The target is a rhodanese-like domain-containing protein from an unclassified member of the Fulvivirgaceae.

Target sequence: MIKYNLKTVLLILGVIFGYCNSAKAQSIVESVTAKELNGILEKTTDVQILDVRRPTEIVTGKIPGAANIDVAEDEFWNKFKELDKDKVYYVYGNTEGKGTSAARVMKQLGFKYVYNLKGGLKEWKSNGFELE

Starting antibody Fv, with heavy (HC) and light (LC) variable domains each numbered sequentially: VH: EVQLLESGGRLVQPGGSLTLSCAASGFTFRKYDMSWLRQAPGKGLEWVSGIQAFYNRTYYAASVKGRFTISRDNSKNTLYLQMNSLTADDTAVYYCAKLSRDILMPNTFDYWGQGTLVTVSS VL: DIQMTQSPSTLSASVGDRVNITCRASQSVSKDLAWYQQKPGKAPKFLMYKYDKLATGVPSRFSGSGSGTEFTLTISSLQPDDFATYYCQHYKGLPYTFGQGTKVEIK

A model of the two together, with the target as the first chain:
Amino acid sequence: MIKYNLKTVLLILGVIFGYCNSAKAQSIVESVTAKELNGILEKTTDVQILDVRRPTEIVTGKIPGAANIDVAEDEFWNKFKELDKDKVYYVYGNTEGKGTSAARVMKQLGFKYVYNLKGGLKEWKSNGFELE
Amino acid sequence: EVQLLESGGRLVQPGGSLTLSCAASGFTFRKYDMSWLRQAPGKGLEWVSGIQAFYNRTYYAASVKGRFTISRDNSKNTLYLQMNSLTADDTAVYYCAKLSRDILMPNTFDYWGQGTLVTVSS
Amino acid sequence: DIQMTQSPSTLSASVGDRVNITCRASQSVSKDLAWYQQKPGKAPKFLMYKYDKLATGVPSRFSGSGSGTEFTLTISSLQPDDFATYYCQHYKGLPYTFGQGTKVEIK
């Protein structure tokens, strides 16, 4: 009887799933809900959260631990060139639009795991989750 | 300017206990992850424990897990390390360090205190 | 756990020398490599990140190269202020580990 650990089983399933969905993943931006993201932040270290709003919008609060990278500036491009494309990123704007657009660009640049926050910061606030 | 000031290091007997403190100033303490690191005589740097700014998660090196407890008091801008069941292998200078929040250098230790010496000897 | 190994352990050099310090990781850390400088009796000082980016206030005579599993810190023209012990650190994931250090001392 061969015993598999959880990591080995997850790796095998991930390879099969990734192969079947590779073309689909390149054309579609995946999303997470505010409740899902909050749960991830409570359970996981080293989570990369990107706030792609203008700096003037940050004064009303942001998701705890989020880094601000304004998508309208050259700083956006310069910073993204240096980021680890194998890490997991969660991206958001005030609502759905900027976050979805930023995530799509990141996928086109070769980032493997990029998720938009469904409903953006507005949805995060409506759930009553902590702001920074 | 960022300042971190450790205190509480002293000579203790094996099996003893000790609490270290780190007073922080010059930055918004509650917004930053913090760590304890140590440096034994003649050895390099070792990460010991970390605590998140948000969600209060704590992390420990295998060598100290179950014996050490990291905590923070955001109202006092102070980081703590409770050390129990000390052995000679815990003899070191202990440093308090602030982690960076810059997306390009997350989990780097951008500011360090001066350190406090803990000696575990009979 | 990712082990970091530095070489040499000790290096003797004169002011003006070009100095190279090597750091090897037991598995790839991509670009997530930092360097620290520590002088005797002092706390470590943050020196470099992303293997080749200088921390604020670090002189341009410091540079970094490499990627993946092998990295090099170079001091192009050693100055009196540069005699110190240098540590590499990966930040790919927990636990964050350091090399054992390279002491640069005056010849």

Every structure and every effect on binding described here comes from computation, not experiment.

The first candidate combines HC Y55->L and Y59->W in CDR-H2 with HC N107->R in CDR-H3, and its predicted binding deteriorates. In the starting design, HC Y55 rests against target helix residues L41 and E42, HC Y59 against target T45, and HC N107 just grazes target D46. The variant has no reliable pose, so the loss cannot be traced to one substitution.

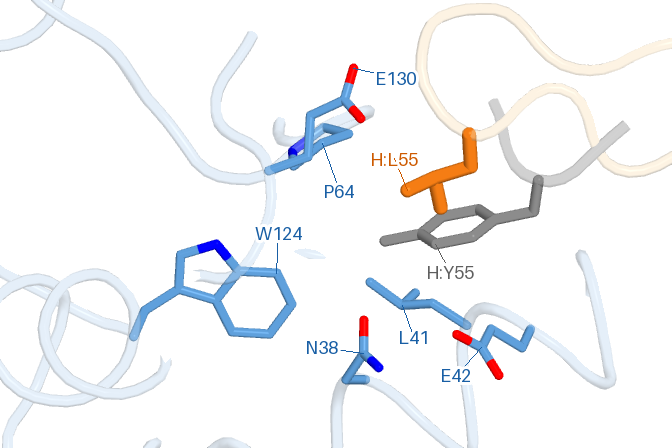
HC Y55->L near target N38, L41, E42 and P64, with the old side chain gray, the new one orange and target residues blue. The close-ups each come from a single predicted structure, whose polar contacts are dashed; the text counts only contacts that most of the models share.

Next come HC K31->R (CDR-H1), HC R101->K (CDR-H3) and LC L94->Q (CDR-L3). This binder is predicted to bind more weakly than the running best. Originally, HC K31 leans on target E132, HC R101 forms a salt bridge with it, and LC L94 brushes target T45. Both HC substitutions keep their positive charge, yet the modelled complex becomes too uncertain to show which change hurts.

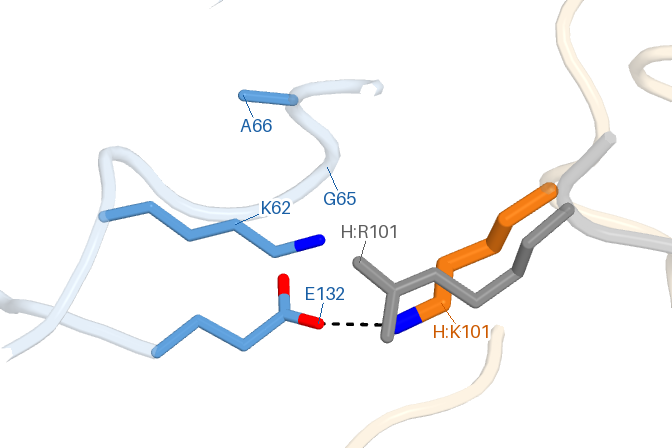
HC R101->K near target K62 and E132.

The binder with HC F54->R in CDR-H2 is expected to underperform the running best. The phenylalanine lies against target P64, G65 and E132. Arginine's placement is uncertain, but a flat, nonpolar ring plausibly covers a proline-glycine loop better than a flexible, charged chain does.

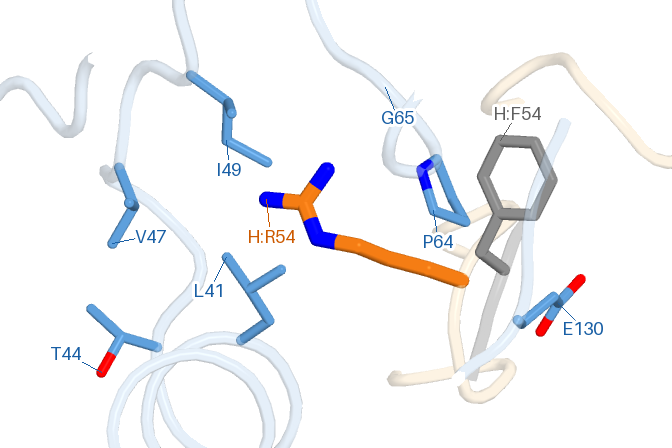
HC F54->R near target P64, G65 and E130.

With HC I103->Y, L104->I and N107->T, all in CDR-H3, predicted binding deteriorates sharply. HC I103 normally nestles among target Q48, L50, A67 and L83, with HC L104 against target E82. Tyrosine may be too bulky for that largely nonpolar patch, though three changes and no dependable pose leave the cause open.

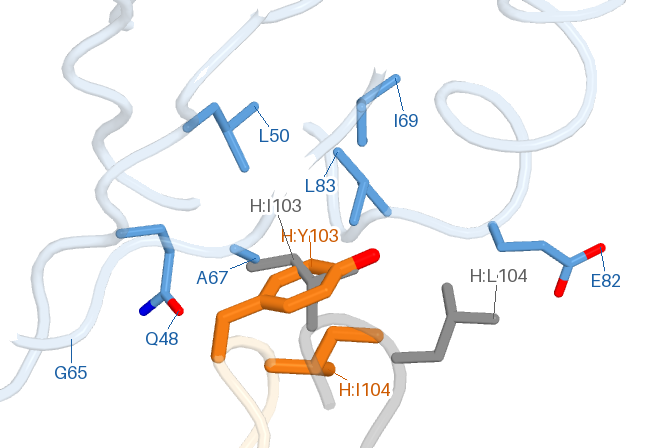
HC I103->Y and L104->I near target Q48, L50, A67, E82 and L83.

LC K31->S in CDR-L1 gives a binder predicted to bind about as strongly as the running best. The lysine only skims target K81 and E82, and serine makes no lasting contact. Nearby, LC K53 stops packing against target E82, while LC D32 gains contact with target D84 and LC K92 a backbone hydrogen bond to target K87. These shifts may offset each other.

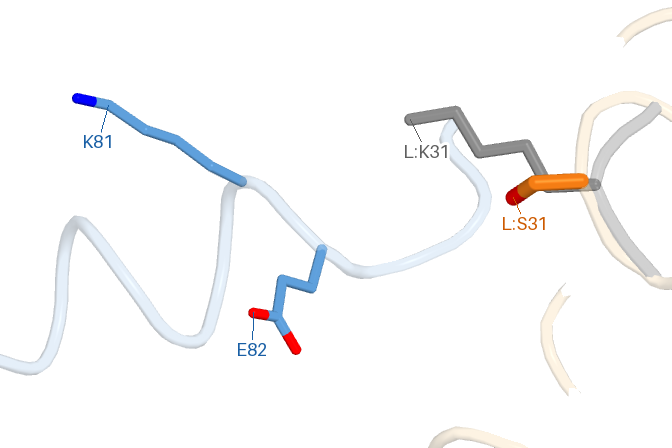
LC K31->S near target K81 and E82.

The binder with HC K31->D in CDR-H1 roughly matches the running best in the prediction. Lysine's contact with target E132 gives way to two negative charges side by side. That should be unfavorable, so the position may be exposed enough for water to screen the repulsion.

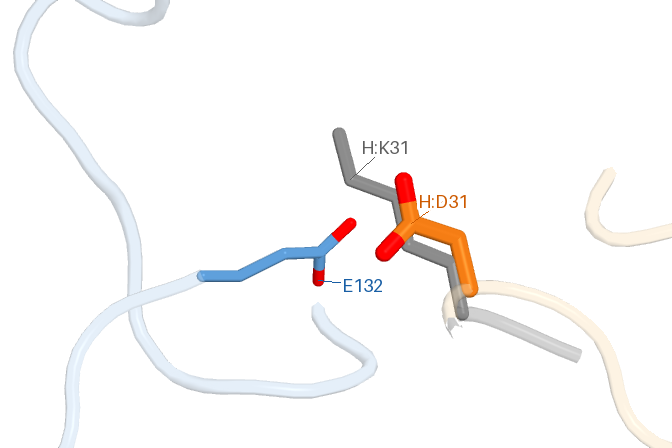
HC K31->D beside target E132.

For HC Y55->L on its own, modelled binding deteriorates greatly. The ring that lay against target L41 and E42 is gone, and no trustworthy pose remains. Leucine is hydrophobic but lacks tyrosine's reach and hydroxyl, which this helix surface may need. The substitution could be enough to explain the first candidate's loss, although that combination suffers less.

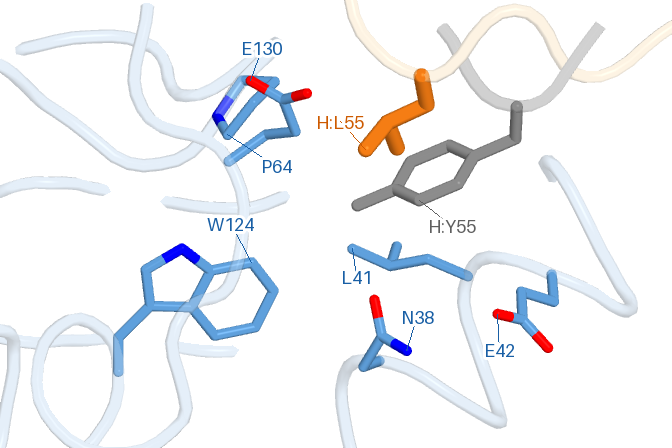
HC Y55->L near target N38, L41, E42 and W124.

HC K31->R is also evaluated alone, and is predicted to bind about as well as the running best. Arginine leans on target E132 just as lysine does. With either charge tolerated here, the second candidate's loss more likely involves HC R101->K or LC L94->Q.

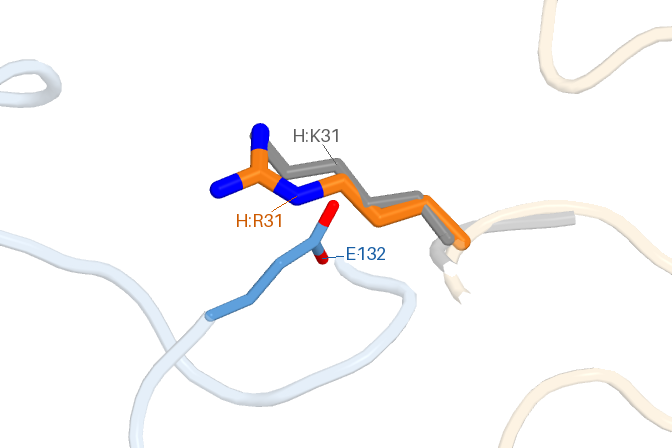
HC K31->R beside target E132.

The binder with LC S30->E in CDR-L1 is computed to underperform the running best. Serine sits at the edge of target D84. The variant's pose is unresolved, but a longer, acidic side chain could be repelled by target D84 and D86.

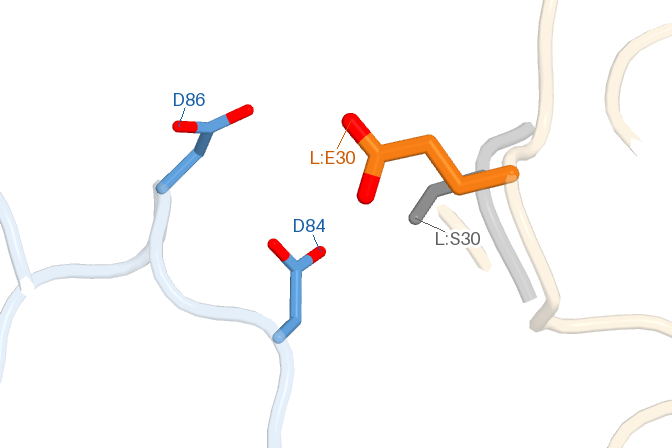
LC S30->E near target D84 and D86.

For the LC Y96->R variant, in CDR-L3, predicted binding improves. Neither tyrosine nor arginine touches the target consistently, and the gain seen is elsewhere, as LC K92 packs against target D84. The contacts do not really explain the result; a change in loop shape or attraction to the target's acidic residues might. This candidate becomes the running best.

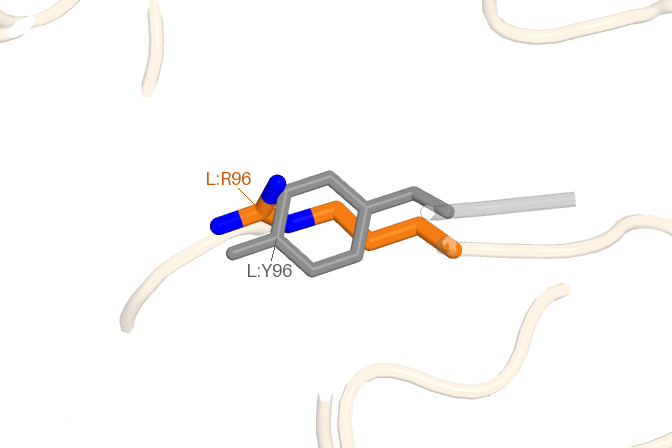
LC Y96->R, with no target residue close enough to draw.

On that background, HC Y55->F in CDR-H2 is predicted to bind far more weakly. In the running best, the tyrosine hydrogen-bonds to target N38 as well as lying against target L41 and E42. Phenylalanine keeps the ring and drops only the hydroxyl, yet no clear pose emerges. Together with the leucine result, this suggests the hydroxyl is a key anchor.

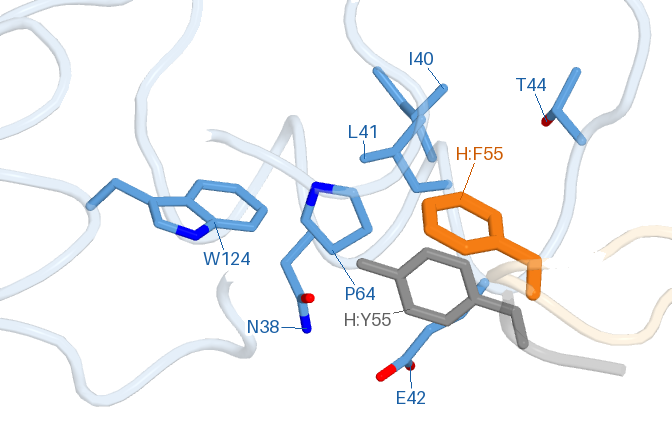
HC Y55->F near target N38, L41 and E42, with the variant laid onto the earlier design's pose.

The binder with HC N107->V (CDR-H3), LC K50->I (CDR-L2) and LC K92->H (CDR-L3) is expected to fall far short of the running best. LC K50 had hydrogen-bonded to the backbone of target E82, which isoleucine cannot do. LC K92 had salt bridges to target D84 and D86, whereas the shorter, mostly neutral histidine holds no contact. HC V107 grazes target D46 as asparagine did. The lost lysines are the likeliest cause, and a new salt bridge from LC R96 to target D46 does not compensate.

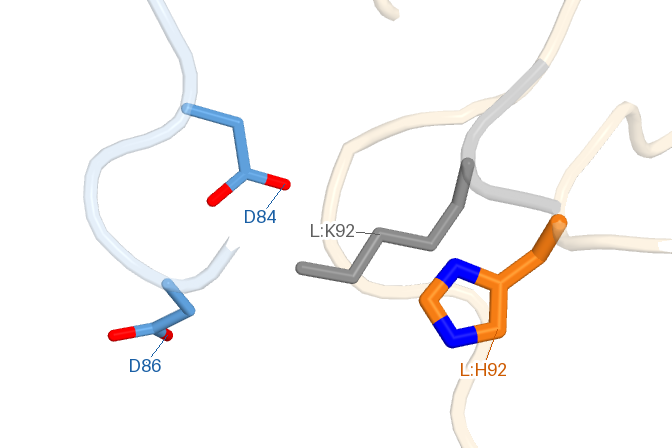
LC K92->H near target D84 and D86.

With HC Y59->N (CDR-H2), LC D32->R (CDR-L1) and LC K92->E (CDR-L3), binding probably deteriorates, according to the model. LC E92 loses the salt bridges to target D84 and D86. LC R32 takes them over, but puts a positive charge against target K87, the aspartate's former partner. HC N59 keeps little of tyrosine's contact with target T45. The original arrangement of charges seems to suit this loop better, though no substitution is isolated.

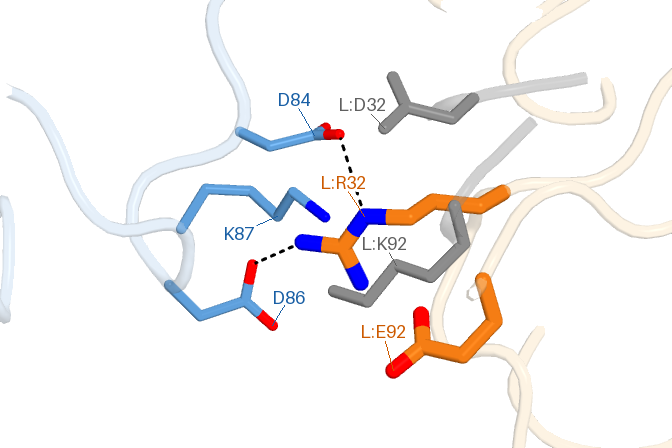
LC D32->R and K92->E near target D84, D86 and K87.

HC R57->T in CDR-H2 is predicted to bind more strongly than the running best. Arginine stretches over target E42, K43 and T45 and hydrogen-bonds to the K43 backbone; threonine bonds to the E42 backbone instead. HC Q52 gains a hydrogen bond to the backbone of target L41 and HC Y55 settles against target N38, while a few contacts elsewhere lapse. The short side chain may let the loop sit closer to the end of the helix. It is carried forward alongside LC R96.

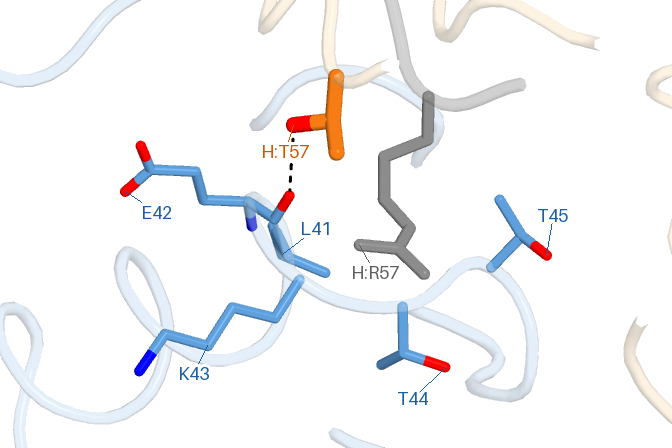
HC R57->T near target L41, E42, K43 and T45.

The binder with HC L104->I in CDR-H3 underperforms the running best by a wide predicted margin. Leucine rests on target E82, whereas isoleucine ends up against target I69 and K79. The two are the same size, so branching nearer the backbone may be what displaces the loop.

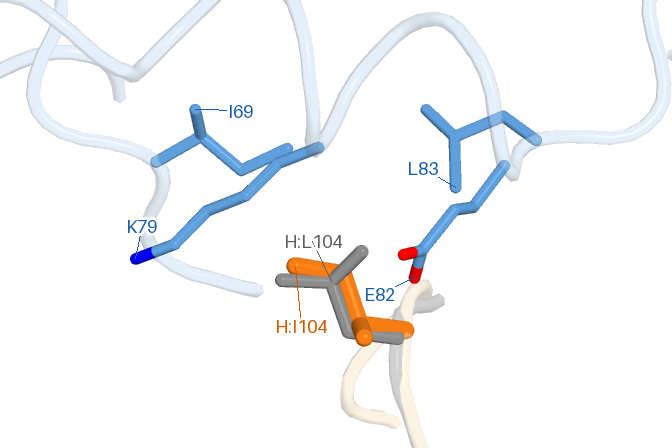
HC L104->I near target I69, K79 and E82, with the old binder laid onto the new pose.

For the HC I103->L variant, one position earlier, predicted binding deteriorates steeply. Isoleucine fits among target Q48, L50, A67 and L83, but with leucine the complex has no well-defined pose. As the tyrosine candidate also hinted, this patch appears to select for shape as well as hydrophobicity.

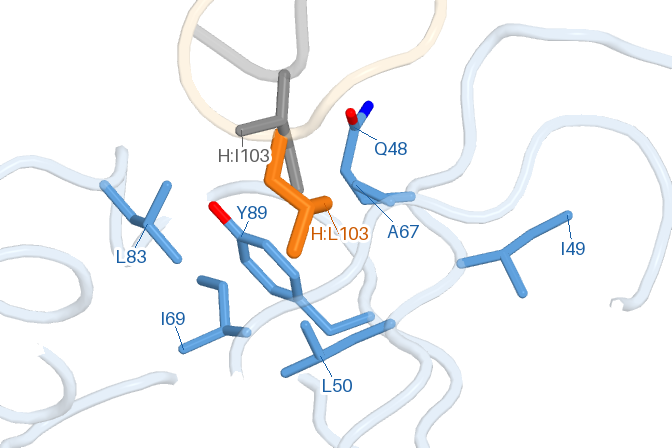
HC I103->L near target Q48, L50, A67 and L83.

HC Q52->R and Y59->D in CDR-H2 are evaluated with LC K53->R in CDR-L2. This binder is predicted to bind more strongly than the running best. HC R52 gives up glutamine's hydrogen bonds to the backbone of target L41 and T44 but stays against T45, to which HC D59 adds a hydrogen bond. LC R53 forms a salt bridge with target E82, which the lysine had only been brushing. HC T57 also picks up the backbone of target L41, and HC Y55 reaches target P64. The new polar contacts plausibly help, but credit cannot be divided among the three substitutions, and all are kept.

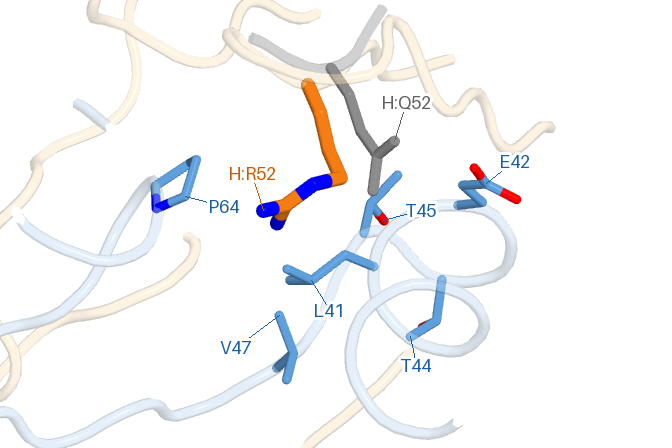
HC Q52->R near target L41, T44 and T45.

This candidate is the overall best, with a confidently modelled interface and far better predicted binding than the start. It carries HC Q52->R, R57->T and Y59->D, and LC K53->R and Y96->R.

Final sequence: VH: EVQLLESGGRLVQPGGSLTLSCAASGFTFRKYDMSWLRQAPGKGLEWVSGIRAFYNTTDYAASVKGRFTISRDNSKNTLYLQMNSLTADDTAVYYCAKLSRDILMPNTFDYWGQGTLVTVSS VL: DIQMTQSPSTLSASVGDRVNITCRASQSVSKDLAWYQQKPGKAPKFLMYKYDRLATGVPSRFSGSGSGTEFTLTISSLQPDDFATYYCQHYKGLPRTFGQGTKVEIK

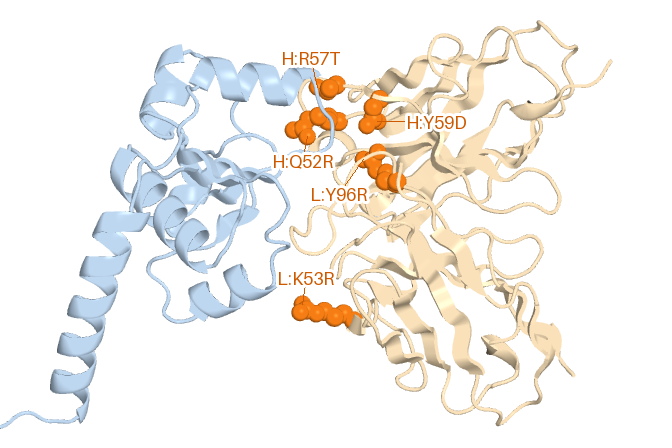
The final complex, with the target pale blue, the binder pale orange and side chains that differ from the start as orange spheres.

The predictions favor a binder that keeps its closely fitted side chains: HC I103 against target Q48, L50, A67 and L83, HC L104 on target E82, HC F54 over target P64, and HC Y55 along the helix with its hydroxyl at target N38. Even conservative swaps at HC 55, 103 and 104 are best avoided. Around target L41 to T45, they favor a small hydrogen-bonding residue at HC 57, joined in the best design by HC R52 and D59.

The acidic stretch from target E82 to D86 appears to want positive partners at LC 50, 53 and 92, with LC D32 answering target K87 and HC R101 paired with target E132. Arginine is also favored at LC 96, for unclear reasons. Adding an acid at LC 30 or removing the LC 92 lysine accompanies weaker predicted binding, while HC 31 and LC 31 tolerate the changes tried.